Designing an antibody against archaeal ribosomal protein uL23

How can an antibody grip a surface that mixes oily side chains with charges and exposed backbone? That is the problem at this site on uL23, a protein of the large ribosomal subunit, where leucines and aromatic rings lie among aspartates and a lysine. Every structure and binding effect described here is computed, and none has been measured.

The target sequence is: MEKKARPASVWGAKKSAGRAAGRAETSSSFDPYAVLKAPLSTEKSIRQIEFENKLVFAVDRSATKRDVKRAVEQLFKVKVAAVNIQNAFQGTKRAYVRLASGSLASDVSADLGLI

The starting antibody Fv is: VH: EVQLVESGGGLIQPGGSLRLSCVVSGFTSSGSRMSWIRQAPGKGLEWVSVIYKSGLTFYADSVKGRFTISRDSSQNTLYLQMNSLRAEDTAVYYCARTKFYFDAWGQGTLVTVSS VL: DIQMTQSPSPLSASVGDRVTITCQASQDISSKLNWYQQKPGKAPKLLIHDASKLHAGVPSRFSGSGSGTDFTFTISSLQPEDIATYYCQQYYSFRWTFGGGTKVEIK

Backbone model:
């Protein structure tokens, strides 16, 4: 979005574009790494990849379904159909992410080396 | 025989840019995950970036937004574009084949950022 | 990011000694930890992956153990050629991190 079209190529190195480099968002409003902590690879999660088109992640305690969907779509360039969140006993939070048709959890998992 | 050969290192002033190359032989780089790892003189190892088979990329927080990993499959070559270089980027840069570990490494190329 | 803390650093020992290096993760990383050896002027070399699995061609005097946050790397009988710096590295998260290294020297 170039709403504040700052072709301010004049102001500072690589401005301007501001937006490419910085802009009103120099403090990030959304960080996928703050949401997604790790991929989980258990026997159950592997079956979910194969039979349910689902990925399982450890996520931040404050993460919402919307945060998780956004992070997964940004990092993996896929479309997400649904997110279910599970709060574990150990204070960990898990997200079960089902991909939309046209995106395969098995492809993402193979890329990550989970299968 | 697997070989990885880095090049493109040198002396550069702070704020400058440099592109490193890693020519790969003995395997197809696009069929594998590939990483850059660096080591400041007399210091420890720091993972910098990875590119996955799908083309997805991840970066260490210290270089995010300044460095870009890429590859050219037709030349079996991995690249690291380094912009806005700082003194703390001074290091030997290694490229490595990446599984759940780094099982093949190049010899490294030295980047020195100094005024 | 997951911080990896190694100790001791540095370490001096005699040939034949049992050498133990520890690595502590800032959070539970299961068993997703590797150990590397780096000799002066050379690229690092993988010794152990998945906390305890010896990589092909690595001498059996090297071993690893642990899970969760606390990991141990052992050289059962130190040899002169084992002079090197040893690094742990986690691969649990999307951003991989190394420990600070432990330089092993012969007395």
């Amino acid at each position: 979005m170039e709403k504040k079209a700052r072709p301010a190529s004049v102001w500072g190195a690589k401005k301007s574009a501001g937006r490419a480099a910085g802009r009103a968002e120099t403090s990030s409003s959304f960080d996928p790494y703050a949401v997604l902590k790790a991929p989980l690879s258990t026997e159950k999660s592997i079956r979910q990849i194969e039979f349910e088109n689902k990925l399982v992640f450890a996520v931040d305690r404050s993460a919402t379904k919307r945060d998780v969907k956004r992070a997964v779509e940004q990092l993996f360039k896929v479309k997400v159909a649904a997110v279910n969140i599970q709060n574990a006993f150990q204070g960990t939070k898990r997200a079960y992410v089902r991909l939309a048709s046209g995106s395969l959890a098995s492809d993402v998992s193979a890329d990550l080396g989970l299968i | 025989e697997v070989q990885l050969v880095e090049s493109g290192g040198g002396l550069i002033q702070p704020g400058g840019s440099l592109r490193l190359s890693c020519v790969v032989s003995g395997f197809t780089s696009s069929g594998s995950r590939m990483s850059w790892i660096r080591q400041a003189p007399g210091k420890g190892l720091e993972w910098v970036s990875v590119i996955y088979k799908s083309g997805l990329t991840f970066y260490a927080d210290s270089v995010k937004g300044r460095f870009t990993i890429s590859r050219d499959s037709s030349q079996n070559t991995l690249y690291l574009q380094m912009n806005s270089l700082r003194a703390e980027d001074t290091a030997v840069y290694y490229c490595a084949r990446t599984k759940f570990y780094f099982d093949a490494w190049g010899q490294g190329t030295l980047v020195t950022v100094s005024s | 990011d997951i911080q990896m803390t190694q100790s001791p650093s540095p370490l001096s020992a005699s040939v034949g000694d049992r050498v133990t290096i520890t690595c502590q993760a800032s959070q539970d990383i299961s068993s997703k930890l590797n150990w590397y050896q780096q000799k002066p002027g050379k690229a690092p070399k993988l010794l152990i992956h998945d906390a305890s699995k010896l990589h092909a061609g690595v001498p059996s005097r090297f071993s690893g153990s642990g899970s969760g946050t606390d990991f141990t790397f052992t050289i059962s009988s130190l040899q002169p050629e084992d002079i090197a710096t040893y690094y742990c590295q986690q691969y649990y998260s999307f951003r991989w991190t190394f420990g600070g290294g432990t330089k092993v020297e012969i007395k």

Numbering runs sequentially along each chain. Antibody residues are marked VH or VL, and unmarked residues belong to the target. Each mutant is compared with the parent sequence, the best design up to that point.

What happens on changing VL Phe94 to Val? This CDR-L3 ring touches Leu36 through Pro39, along with Phe57, Phe76 and Leu112. Predicted binding is much weaker, and the parent stays. No reliable bound arrangement emerges, perhaps because valine is too short to fill this largely nonpolar patch.

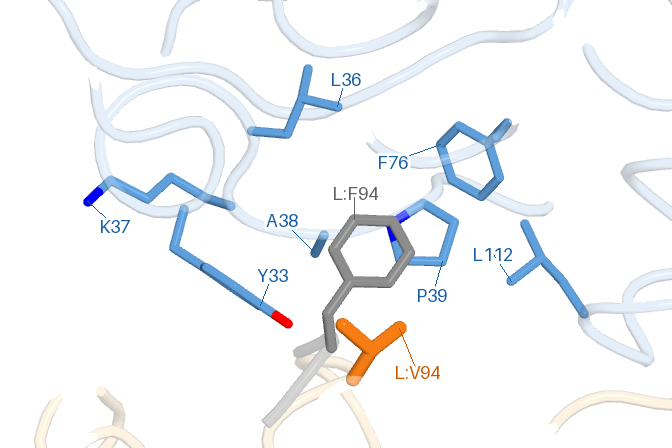
VL Phe94 to Val, overlaid on the parent's pose near Leu36, Pro39 and Phe76, with the old side chain gray, the new one orange and target residues blue. Each close-up shows one of several predicted models, with close polar atoms joined by dashes; the description keeps to bonds found in a majority of the models.

How does VH Tyr52 to Leu fare together with VL Ser93 to Gly? The tyrosine, in CDR-H2, rests against Asp111 and Leu112, while the serine grazes Lys37 and Ala38. The pair gives stronger predicted binding and becomes the parent sequence. Leucine keeps the Asp111 contact, and glycine remains peripheral. VH Phe58 now reaches Leu112 and VH Arg33 gains a hydrogen bond to the Asp111 backbone, though VH Asp61 comes near the like-charged Asp31. The smaller residues may let their neighbors settle closer, but neither can be credited alone.

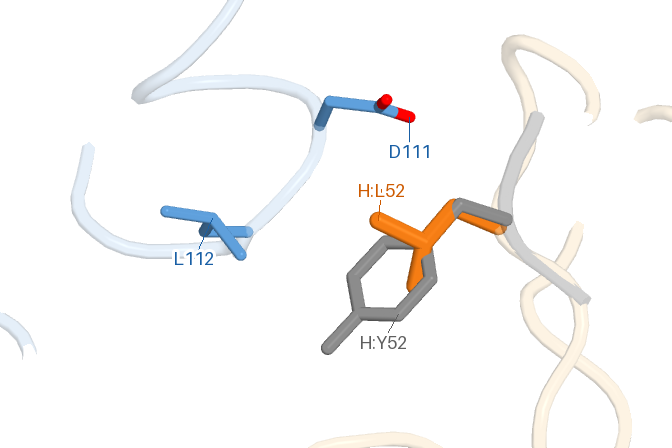
VH Tyr52 to Leu, beside Asp111 and Leu112.

What is the effect of VL Tyr92 to Asp, where the ring lies against Ala38 and Leu40? Predicted binding weakens, so tyrosine stays. Aspartate only brushes Ala38 and Pro39. A short, charged side chain is probably a poor cover for this nonpolar surface.

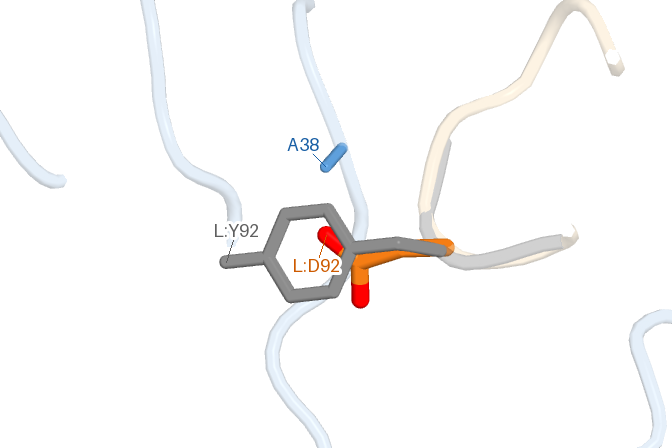
VL Tyr92 to Asp near Ala38, with the parent overlaid on the mutant's pose.

What about VH Leu56 to Val, at a position touching Phe76 and Lys77? Predicted binding is stronger, and valine is carried forward. It keeps Phe76 and gives up Lys77. Losing a contact does not explain a gain, but branching close to the backbone may suit this part of CDR-H2.

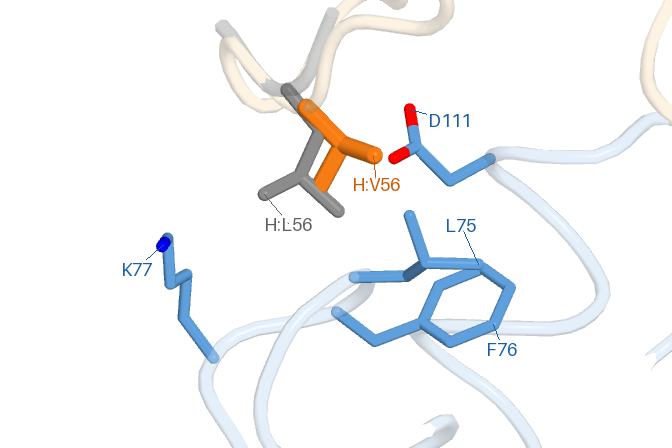
VH Leu56 to Val, with Leu75, Phe76, Lys77 and Asp111.

How does VL Phe94 to Val behave alongside VL Arg95 to Trp? The phenylalanine still covers the patch around Leu36 and Pro39, and the arginine lies against Tyr33. This mutant has far weaker predicted binding and is dropped. The model again finds no dependable placement. Since valine alone did the same earlier, little can be learned about tryptophan.

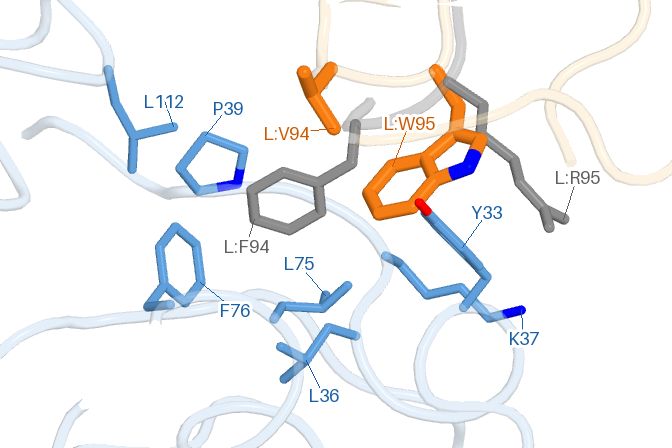
VL Phe94 to Val and VL Arg95 to Trp, overlaid on the parent's pose near Tyr33, Leu36 and Pro39.

What follows from VH Tyr59 to Lys with VL Gly93 to Asp? The tyrosine's backbone hydrogen-bonds to Tyr33, and the glycine skims Lys37 and Ala38. Predicted binding falls sharply, and the parent is kept. The complex is too uncertain to assign contacts. Either new charge could disturb its loop, and the two effects cannot be separated.

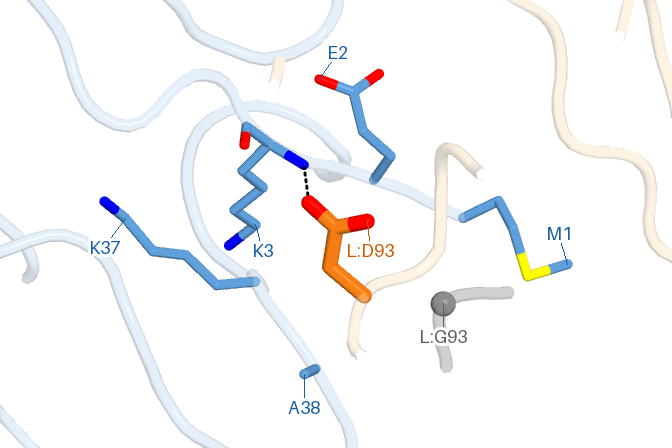
VL Gly93 to Asp, with Lys37, Ala38 and Met1 to Lys3.

What does VH Leu52 to Phe do to a position that rests on Asp111? It makes predicted binding much weaker, so leucine remains. The ring touches both Asp111 and Leu112, but VH Phe58 loses Leu112, just as it lacked that contact when tyrosine was here. An aromatic ring at this position seems to compete with its neighbor for the same surface.

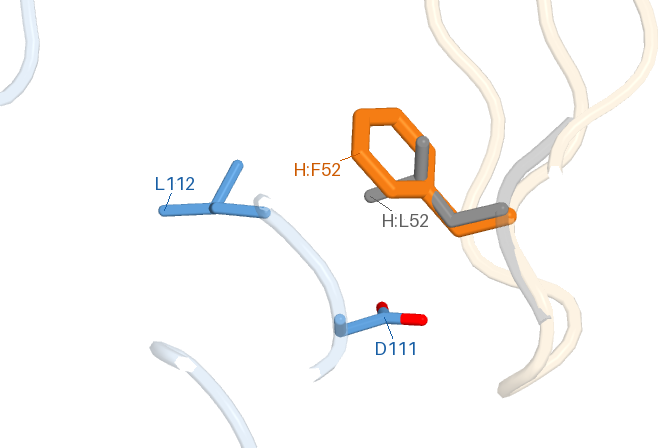
VH Leu52 to Phe, beside Asp111 and Leu112.

How does the antibody respond to VL Arg95 to Ser, which replaces a side chain lying along Tyr33? Predicted binding is far weaker, and arginine is retained. Serine makes no lasting target contact, and the backbone hydrogen bond to Tyr33 passes from VH Tyr59 to VH Thr57. VH Asp61 moves away from Asp31, but that does not compensate. Arginine's long side chain probably helps seat Tyr33.

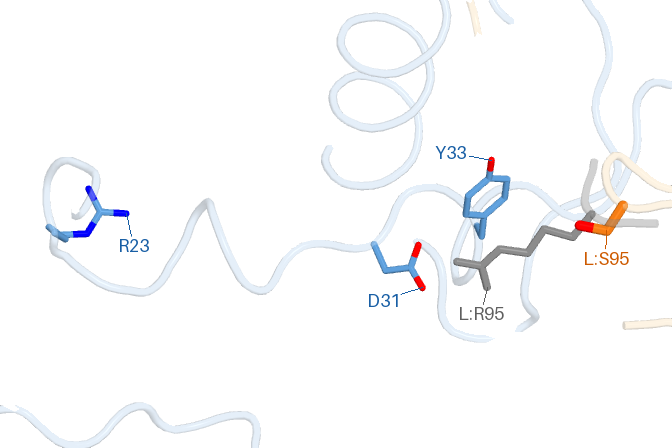
VL Arg95 to Ser, with Arg23, Asp31 and Tyr33.

What comes of VH Arg33 to Ile with VH Ser54 to Lys? The arginine, in CDR-H1, hydrogen-bonds to the Leu112 backbone, while the serine bonds to Asp111 through both backbone and side chain. Much weaker predicted binding leaves the parent in place. The antibody shifts: isoleucine hardly reaches Asp111, lysine forms a salt bridge with Asp107, and VL Phe94 meets Tyr33. The new contacts apparently cannot replace the lost hydrogen bonds, though each substitution's share is unknown.

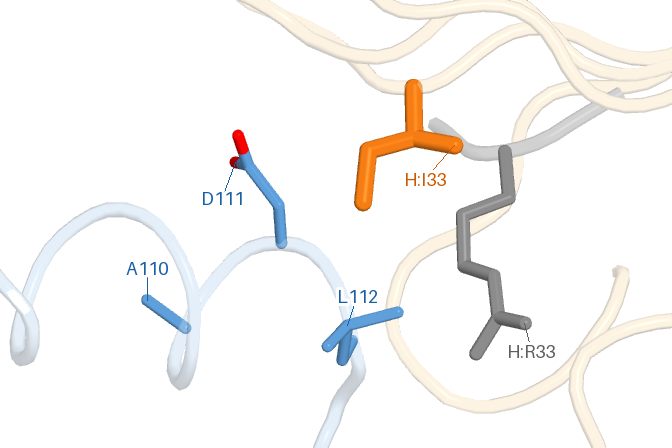
VH Arg33 to Ile, near Ala110, Asp111 and Leu112.

What if VH Phe58 to Ile is combined with VL Phe94 to Met? The VH ring touches Tyr33, Leu75, Phe76 and Leu112, and the VL ring spans Leu36 through Pro39, Phe57, Phe76 and Leu112. Predicted binding drops steeply, and neither substitution is kept. Isoleucine holds only Tyr33. Methionine touches Tyr33, Leu36, Lys37 and Pro39 and makes a backbone hydrogen bond with Lys37, while VL Lys32 bonds to Ser41. Both positions have let go of Phe76 and Leu112, which may outweigh these gains.

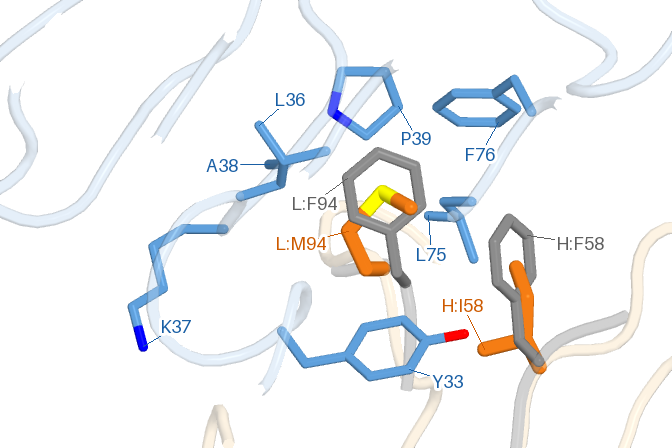
VH Phe58 to Ile and VL Phe94 to Met, among Tyr33, Leu36, Pro39, Leu75 and Phe76.

How does VH Phe58 to Leu fare with VL Gly93 to Ser? The ring bridges Tyr33, Leu75, Phe76 and Leu112, while the glycine lightly touches Lys37 and Ala38. The parent stands, because predicted binding is much weaker. Leucine keeps Tyr33 and Leu75 but loses Phe76 and Leu112, and serine remains peripheral. Reduced nonpolar contact, lost loop flexibility or both could be responsible.

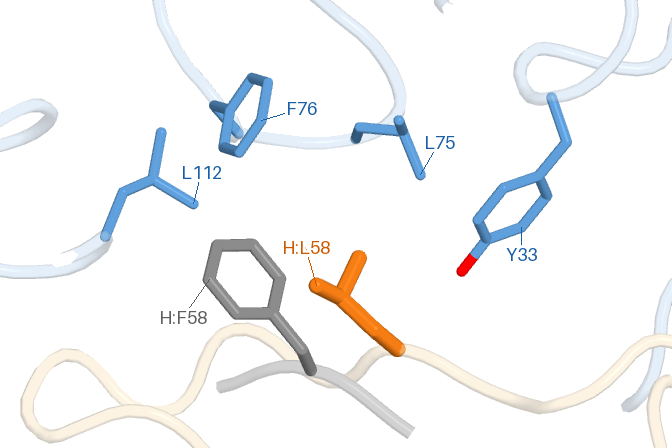
VH Phe58 to Leu, with Tyr33, Leu75, Phe76 and Leu112.

What results from VH Phe100 to Asn together with VL Phe94 to Leu? The first ring, in CDR-H3, rests on Gly113, and the second covers the patch from Leu36 and Pro39 across to Phe76 and Leu112. Predicted binding is stronger, making this mutant the parent sequence. Asparagine hydrogen-bonds to the Gly113 backbone. Leucine touches Leu36 and Pro39, its backbone pairs with that of Lys37, and VL Lys32 bonds to Ser41. Polar contacts with exposed backbone may repay the lost ring contacts, although the gain belongs to the pair.

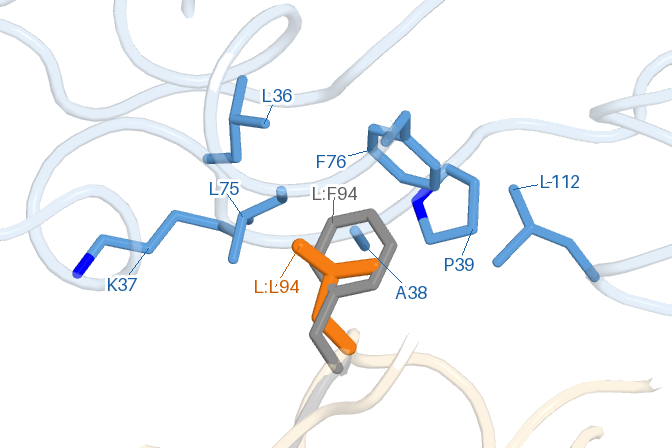
VL Phe94 to Leu, near Leu36, Lys37, Ala38 and Pro39.

What happens with VH Leu52 to Gln and VH Phe58 to Leu? The leucine touches Asp111, and the ring touches Tyr33, Leu75, Phe76 and Leu112. Predicted binding is about the same, so the parent stays. Glutamine keeps Asp111, and the new leucine again loses Phe76 and Leu112. VH Arg33 moves its hydrogen bond from the Leu112 backbone to that of Asp111 and leans against both residues, possibly compensating. The VH Phe58 ring is thus replaceable in some settings.

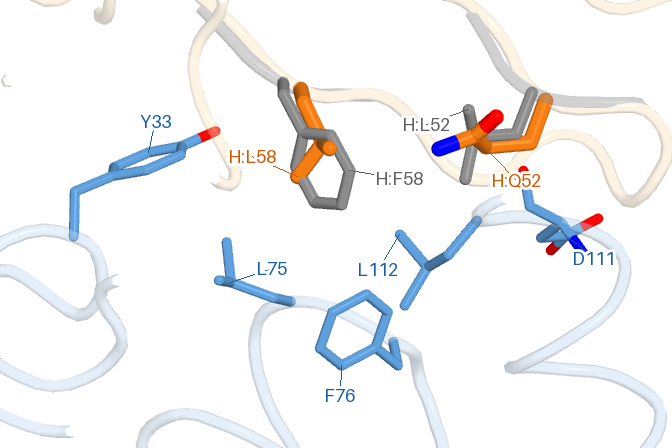
VH Leu52 to Gln and VH Phe58 to Leu, with Tyr33, Leu75, Phe76, Asp111 and Leu112.

How does VH Val56 to Ile affect a position touching Phe76? Predicted binding is essentially unchanged, and valine is retained. Isoleucine makes the same contact, consistent with a preference for branching near the backbone.

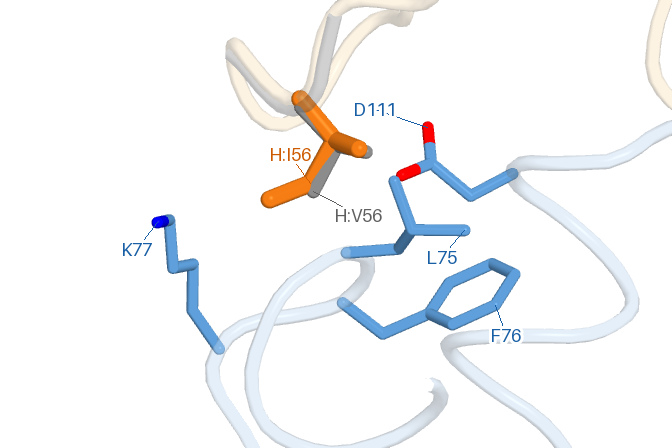
VH Val56 to Ile, with Leu75, Phe76, Lys77 and Asp111.

What about VL Leu94 to Ile, where leucine touches Leu36 and Pro39 and pairs with the Lys37 backbone? There is little difference in predicted binding, and leucine stays. Isoleucine preserves the hydrogen bond and the Leu36 contact, trading Pro39 for Tyr33 and Lys37. Since it branches as valine does, valine's earlier result more likely reflects its size or the different parent.

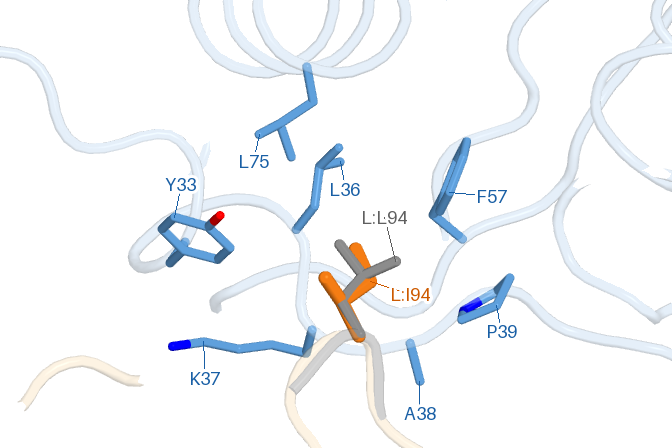
VL Leu94 to Ile, near Tyr33, Leu36, Lys37 and Pro39.

The best design overall carries VH Tyr52 to Leu, VH Leu56 to Val, VH Phe100 to Asn, VL Ser93 to Gly and VL Phe94 to Leu. Its predicted binding is much stronger than that of the starting antibody, and its interface is modelled with confidence.

Its sequence is: VH: EVQLVESGGGLIQPGGSLRLSCVVSGFTSSGSRMSWIRQAPGKGLEWVSVILKSGVTFYADSVKGRFTISRDSSQNTLYLQMNSLRAEDTAVYYCARTKNYFDAWGQGTLVTVSS VL: DIQMTQSPSPLSASVGDRVTITCQASQDISSKLNWYQQKPGKAPKLLIHDASKLHAGVPSRFSGSGSGTDFTFTISSLQPEDIATYYCQQYYGLRWTFGGGTKVEIK

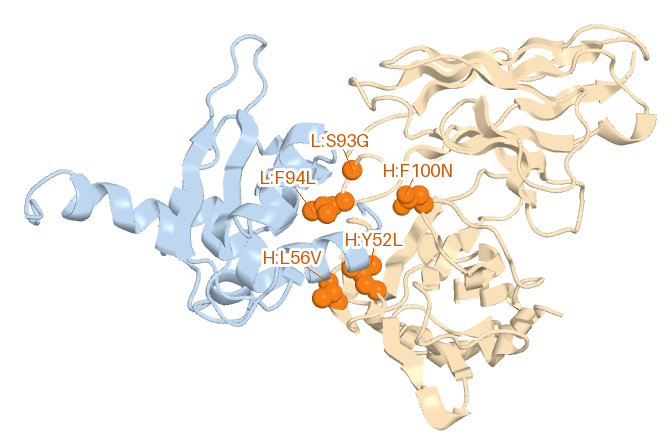
The whole final complex, with the target pale blue, the antibody pale orange and side chains that differ from the start as orange spheres.

For the target's nonpolar surface, the predictions favor leucine or isoleucine at VL 94 against Leu36, tyrosine at VL 92 over Ala38 and Leu40, and valine or isoleucine at VH 56 against Phe76. VL Arg95 supports Tyr33, and VH Phe58 is the safest way to span Tyr33, Leu75, Phe76 and Leu112, helped by a nonaromatic neighbor at VH 52. Around Asp111 to Gly113, they favor hydrogen-bond donors: VH Arg33, VH Ser54 and, tested only with VL Leu94, VH Asn100. Glycine at VL 93 is a reasonable choice, though never tested alone.

The predictions argue against phenylalanine at VH 52, aspartate at VL 92, valine at VL 94 and serine at VL 95, and against replacing VH Arg33 and VH Ser54 together or giving up both rings' contacts with Phe76 and Leu112 without compensation.